# Redesigning a minibinder against translation initiation factor IF-3

The target was translation initiation factor IF-3 from Alphaproteobacteria, a protein that helps start protein synthesis. The binder was a helical miniprotein of 71 residues. All structures and outcomes described here are model predictions, plausible but untested by experiment.

Target sequence: MNRPFNKNNNFRGKRDLHRINNFISAAEVRVILDDGEQLGVMTKNEAIDIAKGRGLDLVEIAPNNKPPVCKIVDYGKFKYQEQKKKNEAKKKQKVIETKELKIRPGTGEHDYQVKIKNAQKFLKEGNRVKFSLRFKGREMEHSNLGIDMLKRVKNDLEEYIRVEMEPKIEGRQAFLVVAPK

Starting binder: PKLSREKRAELIYFMSNAESEEEQEQAYKEMDEILSENSEKLLKLYQKLKRKYYKDPEKFFEVFLEVLQEQ

Folding the sequences together gives this model.
């Protein structure tokens, strides 16, 4: 239990920092109540006394303002509600992945069909698919064959896709990006 | 005796607000002191949860914050 917390084991993850009470460094602060009523600018100690008289805490919500903006609230309740909102947002997040499938200009028919079947599977799972084709050596001289391959992929998947990026050459590569319909 | 609202706020503050490894180490020390002086029951629970969630400090924070709000 005496091991110091490191960056990965400590409390500072993606949480917002909110200084409270005597930990607030500013000499003067702008004070607002939980209902939005503004009490104006006053010294830190005056603000703390007001919060204490109400059985609450002085919480620095906008540290970069001049003077910093502070709110009079119960700090434990404030942090609990903040954490609860973060947890609800995480539960509602959808992870949409982009699956990459690499194709060569000379890909044989069997290997091509394997790539198509894999793309269909990824699309049915709700993922985007990026087809990438890298030109080697003299293949660059016949880059139209790579574009034709990607156009074939687009046509073969037509029933399953919405095209987000049409087949195009960028440097020594060609790309096609599609999403589920 | 129960943990005062002010001491609970300090625990949550130290648990939430450390910018450097030195501040994190000091925060840990301050939390131990507060718990040792105010609630042997909460100290034992804090130590148990810290061990249980050693590799998941975000989960430790969630669970211990919930415990503190129930006090």
């Amino acid at each position: 239990m005496n091991r110091p917390f490191n960056k990965n084991n400590n409390f500072r993850g993606k949480r917002d920092l909110h200084r409270i009470n005597n930990f607030i460094s500013a000499a003067e602060v702008r004070v607002i109540l939980d209902d939005g009523e503004q009490l104006g600018v006053m010294t830190k100690n005056e603000a703390i006394d007001i919060a204490k008289g109400r059985g609450l805490d002085l919480v620095e919500i906008a540290p970069n303002n001049k003077p910093p903006v502070c709110k009079i609230v119960d700090y434990g309740k404030f942090k609990y509600q903040e954490q609860k909102k973060k947890n609800e947002a995480k539960k509602k997040q959808k992870v949409i992945e982009t699956k990459e499938l690499k194709i060569r200009p000379g890909t044989g028919e069997h290997d091509y069909q394997v790539k198509i079947k894999n793309a269909q599977k990824f699309l049915k799972e709700g993922n985007r698919v990026k087809f990438s084709l890298r030109f080697k050596g003299r293949e660059m001289e016949h880059s139209n064959l790579g574009i034709d391959m990607l156009k074939r992929v687009k046509n073969d998947l037509e029933e399953y896709i919405r095209v987000e990026m049409e087949p195009k050459i960028e440097g020594r590569q060609a790309f096609l990006v599609v999403a589920p319909k | 005796p129960k943990l005062s609202r002010e001491k609970r706020a300090e625990l949550i503050y130290f648990m939430s607000n450390a910018e450097s490894e030195e501040e994190q180490e000091q925060a840990y020390k301050e939390m131990d002191e507060i718990l040792s002086e105010n609630s042997e029951k909460l100290l034992k629970l804090y130590q148990k949860l810290k061990r249980k969630y050693y590799k998941d400090p975000e989960k430790f924070f969630e669970v211990f914050l919930e415990v503190l709000q129930e006090q």

The site on the target comprised its N-terminal loops, a patch from G55 to D57, and D74 with the helix that follows it. The binder faced it mainly with helices 1 and 4. Each mutant was made from the working design, the best so far, and compared with it. Below, residues are the binder's unless assigned to the target.

## A18→P and Y54→R

With A18→P and Y54→R, the predicted complex seemed just as tightly bound. Both positions lay in loops. Proline gained a contact with target R12, while arginine gave up the tyrosine's packing against target R3. The pose shifted, and F61 lost touch with target R15. Gains and losses may have cancelled, and neither mutation was kept.

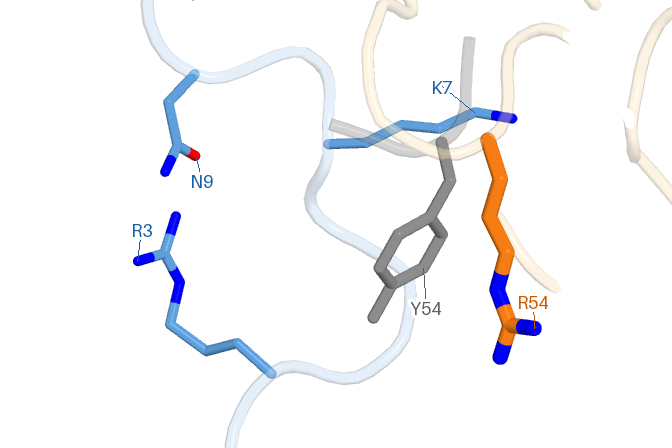
Y54→R near target R3, K7 and N9, with the old side chain gray, the new one orange and target residues blue. Throughout, dashed lines are the polar contacts of just the one model drawn; the description keeps to bonds found in a majority of the models.

## F14→Y and F61→Y

With F14→Y and F61→Y, the binder's predicted hold tightened. Each ring kept its partners: target F23 for position 14 in helix 1, and target R15 and Q83 for position 61 in helix 4. Q24 and Y28 also gained contacts with target F11. Tyrosine preserves the ring while adding a hydroxyl, which may suit these partly polar surroundings. Both mutations entered the working design.

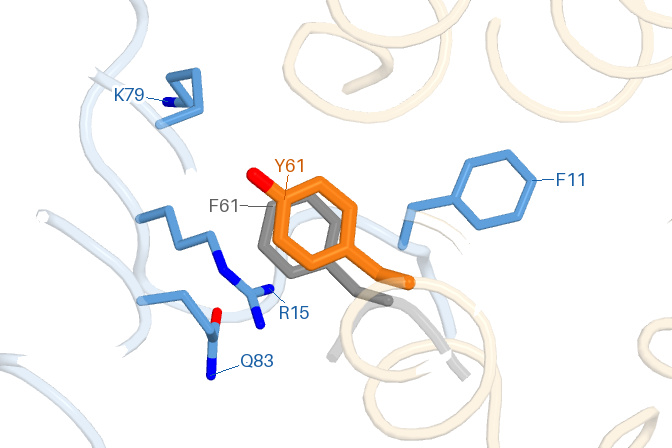
F61→Y with target F11, R15, K79 and Q83.

## R5→E and Y13→F

The R5→E, Y13→F mutant was predicted to bind far less strongly, and could not be placed reliably on the target. In helix 1, R5 had formed a salt bridge with target D57 and hydrogen bonds to the backbone of target G55 and L56. Y13 had packed against target R19, I20, F23 and Y75. Charge reversal beside an aspartate was a likely cause, though the missing hydroxyl could also have mattered. The pair was discarded.

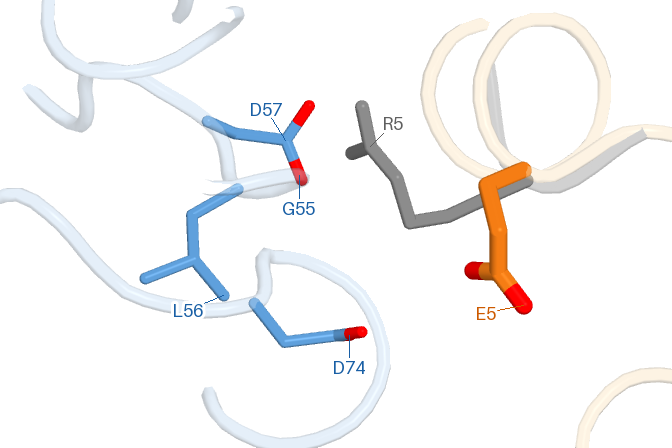
R5→E laid onto the earlier pose, with target G55, L56, D57 and D74.

## I12→E and F60→W

With I12→E and F60→W introduced, predicted affinity fell sharply, and no dependable pose emerged. I12 in helix 1 had rested on target Y75 and K79, and F60 in helix 4 on target F11. A charge in a nonpolar contact, or an oversized ring, could each have been responsible. Neither was kept.

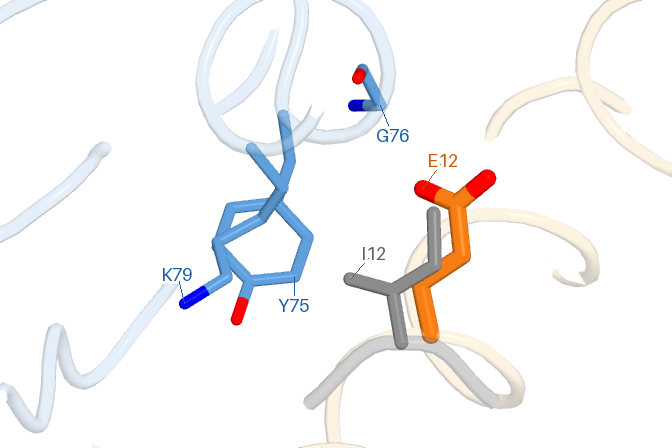
I12→E with target Y75, G76 and K79.

## R5→Y and N17→Y

R5→Y and N17→Y were predicted to leave a much poorer binder, whose position was uncertain. N17, in helix 1, had touched target L17 and hydrogen-bonded to target Y75 and the backbone of target H18. Bulky, uncharged tyrosines probably could not reproduce the polar bonds of N17 or R5. Both were dropped.

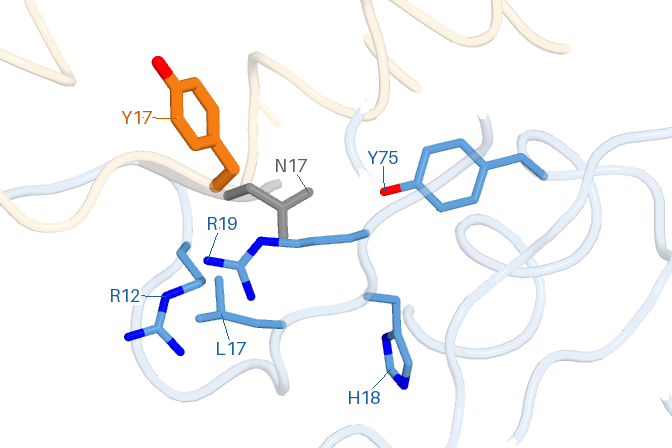
N17→Y laid onto the earlier pose, with target R12, L17, H18, R19 and Y75.

## A9→G and Y13→A

The A9→G, Y13→A mutant lost on predicted affinity. A9 had packed on target Y75, which glycine only grazed, and alanine at 13 retained just target I20 and Y75. N17 lost its hydrogen bond to target Y75. New polar contacts, from S16 to target K79 and from E19 to target R19, apparently did not offset the thinner packing of helix 1. The mutant was rejected.

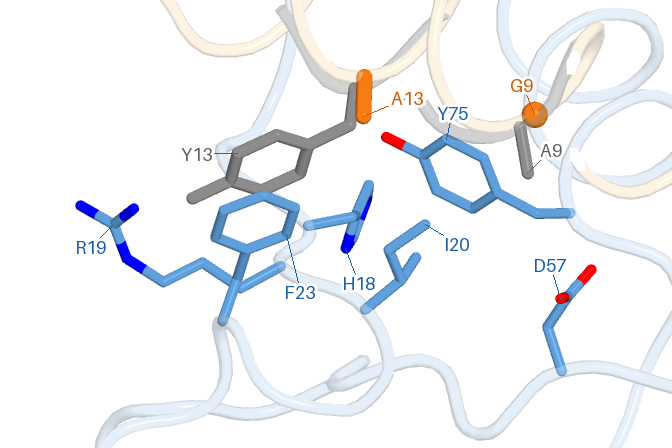
Y13→A and A9→G with target H18, R19, I20, F23, D57 and Y75.

## Y13→L and Y61→Q

With Y13→L and Y61→Q, the modelled complex seemed much more loosely bound. Leucine reached target I20 and F23 but not target R19 or Y75. Glutamine lost target R15 and scarcely met target Q83. The pose moved, and N17 lost both hydrogen bonds. Flat rings probably covered these surfaces better, and both tyrosines stayed.

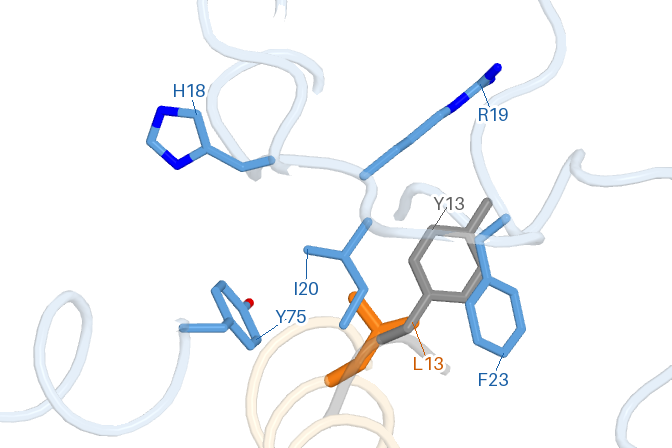
Y13→L with target H18, R19, I20, F23 and Y75.

## E19→R and Q69→M

With E19→R and Q69→M, the computed hold on the target tightened. Loop residue 19 exchanged a salt bridge with target R12 for a hydrogen bond to the backbone of target G13, still touching target L17. In helix 4, methionine kept the glutamine's contacts with target G76 and Y80 and added target K77. The pose shifted, and E66 gained a hydrogen bond to target Y80. A flexible nonpolar chain plausibly suited that ring and the lysine's hydrocarbon stem. Both mutations were carried forward.

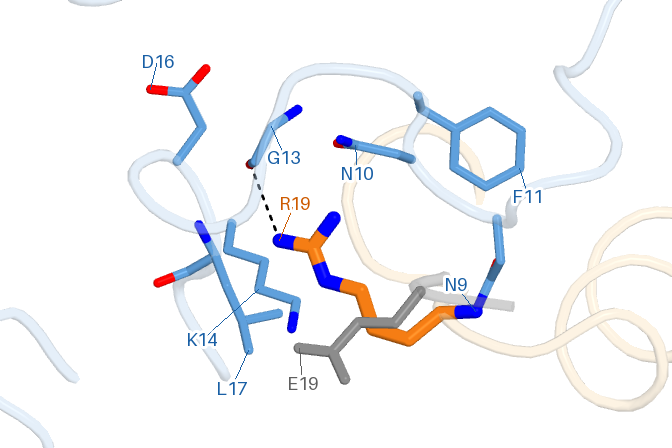
E19→R with target N9, N10, F11, G13, K14, D16 and L17.

## R19→M and E21→L

The R19→M, E21→L mutant was predicted to bind about as strongly as the working design. Methionine packed on target K14 in place of the arginine's contacts, and leucine in helix 2 gave up a salt bridge with target R3. These polar links to the target's N-terminal region therefore seemed dispensable. The working design was unchanged.

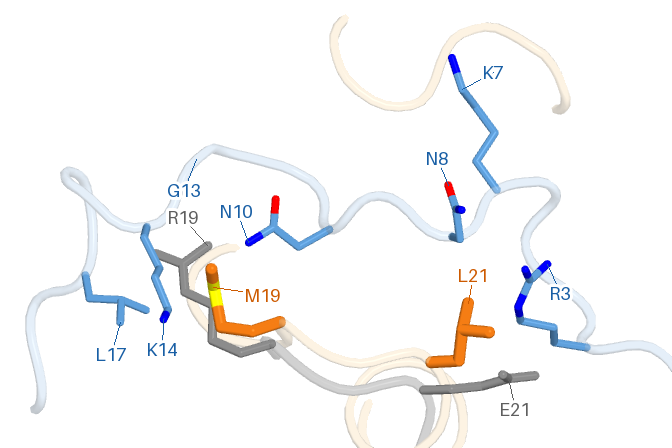
R19→M and E21→L with target R3, K7, N8, N10, G13, K14 and L17.

## E25→Q and L65→V

With E25→Q and L65→V introduced, predicted affinity fell. Position 25 in helix 2 had no lasting target contact in either form. L65 in helix 4 had spanned target Y80 and Q83, whereas valine reached only the former. The pose shifted and E66 lost its hydrogen bond. The shorter side chain was the likelier cause, and the pair was dropped.

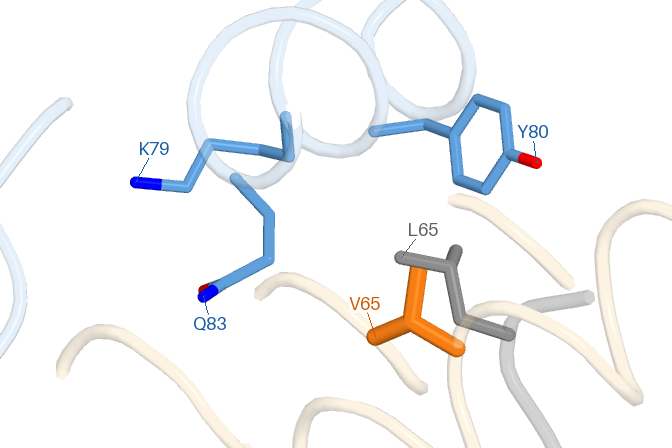
L65→V with target K79, Y80 and Q83.

## R5→M and E25→K

R5→M and E25→K were predicted to leave a poorer binder. Position 25 again made no steady contact. Methionine still packed on target G55 and L56, but without the hydrogen bonds or the salt bridge to target D57. As with the other replacements of R5, this suggested that the charged tip mattered. Neither mutation was retained.

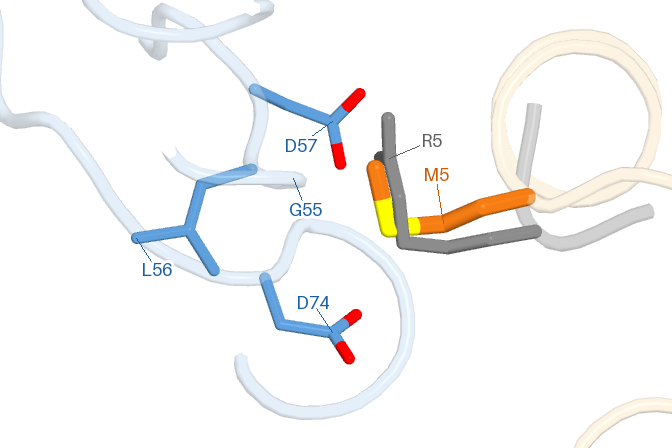
R5→M with target G55, L56, D57 and D74.

## S20→N and Y53→A

The S20→N, Y53→A mutant tied on predicted affinity. Neither original residue had held the target. Asparagine in the loop merely brushed target F11, and alanine in helix 3 made no contact. Despite a shifted pose and a new hydrogen bond from S16 to target Y75, both positions appeared peripheral. The working design stood.

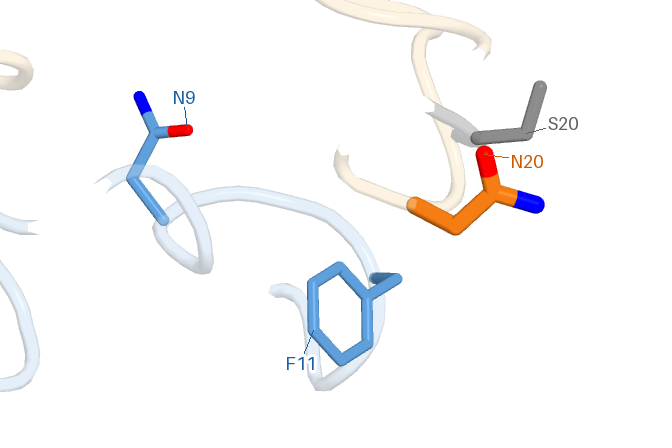
S20→N with target N9 and F11.

## Y61→R and E66→L

With Y61→R and E66→L, the predicted complex seemed more loosely bound. Arginine lost the ring's packing on target Q83, perhaps disfavored by the basic residues nearby. Leucine still touched target Y80 but could not hydrogen-bond to it. The pose shifted, and either loss along helix 4 could have explained the result. Both mutations were discarded.

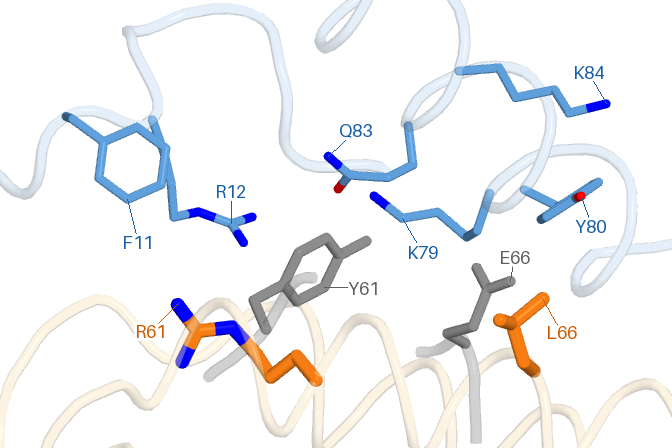
E66→L and Y61→R with target F11, R12, K79, Y80, Q83 and K84.

## Y13→I and F60→L

With Y13→I and F60→L, the predicted hold loosened greatly. Isoleucine kept only target Y75 among the tyrosine's partners, and leucine lost the contacts F60 then had with target P4 and F5. In the altered pose, Y14 also parted from target F23. Aliphatic chains seemed poor substitutes for these rings, and neither was kept.

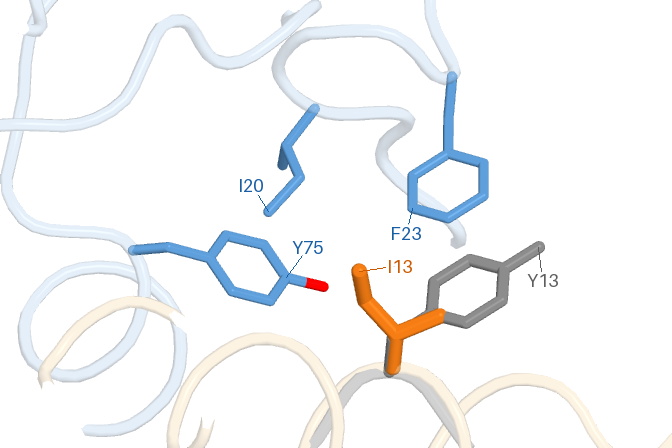
Y13→I, with the old binder laid onto the new pose, beside target I20, F23 and Y75.

## I12→M and A18→P

The I12→M, A18→P mutant was predicted to bind less strongly. Methionine kept target Y75 but traded target K79 for target G76 as the pose shifted. Proline made no steady contact. Because A18→P had earlier appeared in a neutral mutant, suspicion fell on the loss of the compact, branched isoleucine. The pair was rejected.

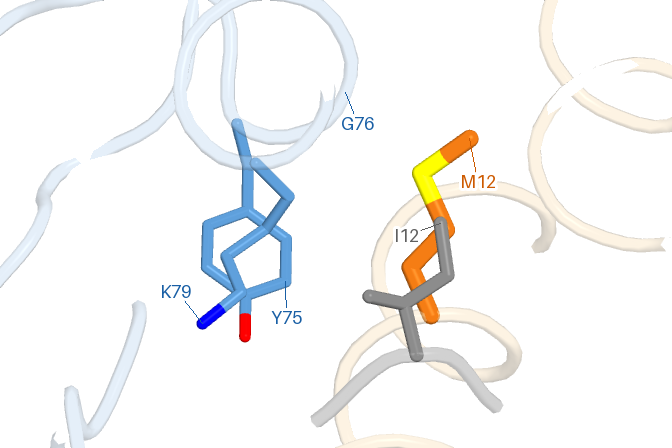
I12→M with target Y75, G76 and K79.

## L11→V and Y46→F

With L11→V and Y46→F introduced, predicted affinity rose. Neither position, in helices 1 and 3 respectively, held the target before or after. The pose shifted, and binder R19 gained a hydrogen bond to the backbone of target R15. Altered packing within the binder may have contributed, but the contacts offered no clear explanation. Both mutations joined the working design.

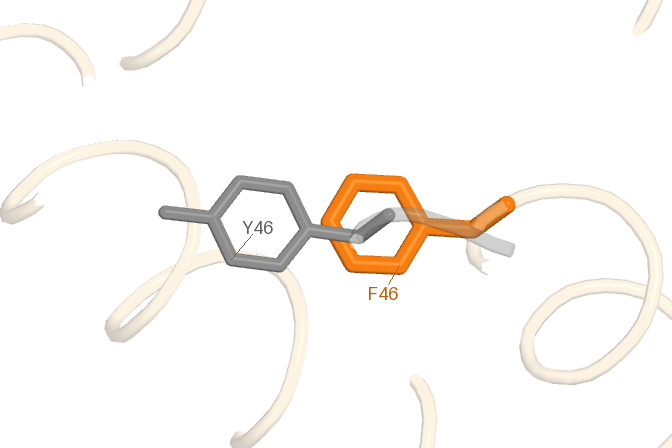
Y46→F, with no target residue close enough to be drawn.

## E6→D and A27→F

E6→D and A27→F were predicted to leave a poorer binder. E6 in helix 1 had only grazed target K52, while aspartate lay near the like charge of target D57. In helix 2, phenylalanine lost the alanine's contact with target F5, and elsewhere E66 lost its hydrogen bond. Repulsion and poorer fit may both have counted, and the mutant was set aside.

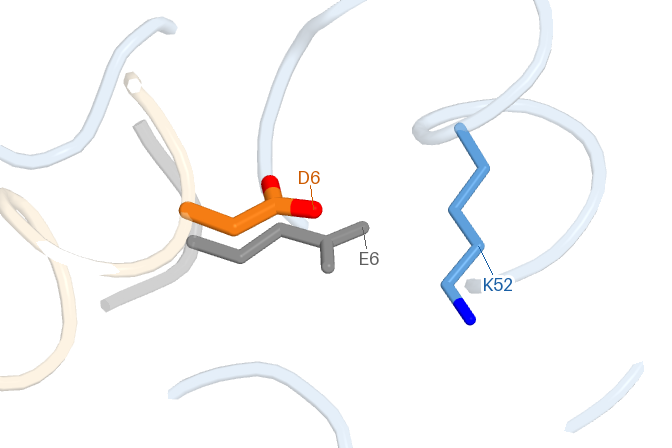
E6→D with target K52.

## E6→S and R8→W

The E6→S, R8→W mutant lost heavily on predicted affinity. Neither new side chain held the target, and the salt bridge from R8 in helix 1 to target D74 disappeared. R5 picked up that aspartate but lost its hydrogen bond to target L56, while A9 and L65 also lost packing. Removing R8 was the more probable cause, and neither mutation was kept.

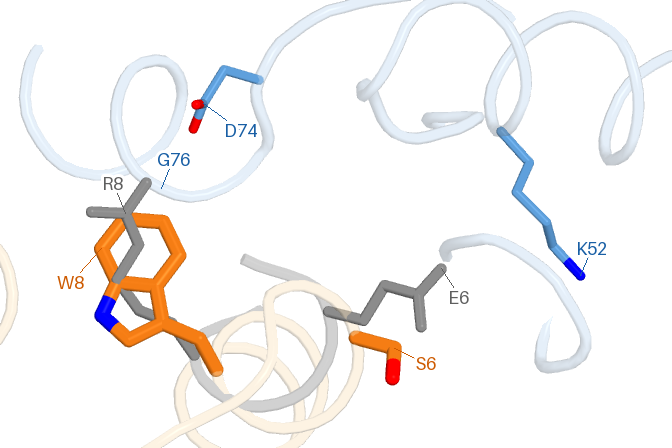
R8→W and E6→S with target K52, D74 and G76.

## The resulting design

The best design combined L11→V, F14→Y, E19→R, Y46→F, F61→Y and Q69→M. It was predicted to bind far better than the starting binder, with a confidently modelled interface.

Final binder: PKLSREKRAEVIYYMSNARSEEEQEQAYKEMDEILSENSEKLLKLFQKLKRKYYKDPEKFYEVFLEVLMEQ

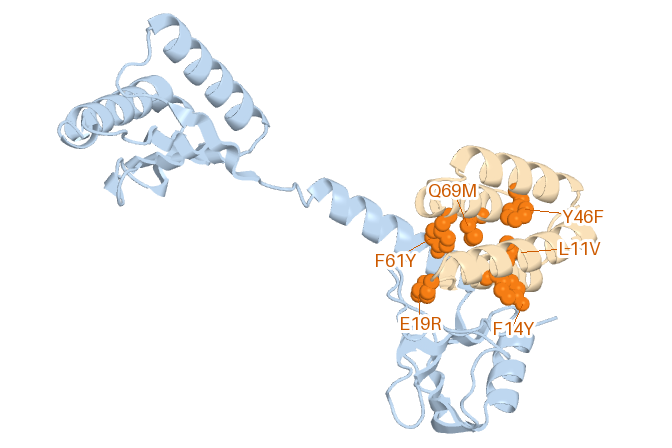
The final complex, with the target pale blue, the binder pale orange and side chains that differ from the start as orange spheres.

## What the target wants from a binder

Since mutations came in pairs, individual preferences remain inferences. In helix 1, the predictions favored arginines at 5 and 8, facing target D57, D74 and the backbone of target G55 and L56. They favored A9 and I12 against target Y75, and tyrosine at 13 across target R19, I20, F23 and Y75. Every mutant that replaced Y13 fared worse, though alanine's did so least, so size alone was not the explanation. Y14 offered a further ring to target F5 and F23.

Along helix 4, they favored an aromatic residue at 61 against target R15 and Q83, with L65, the hydrogen-bonding E66 and M69 gathered around target Y80. Positions 19 to 21 and 53 to 54 appeared more tolerant. The changes to avoid, by these predictions, were removing either anchoring arginine, placing acids near target D57, shortening L65, and exchanging the interface rings for aliphatic or polar chains.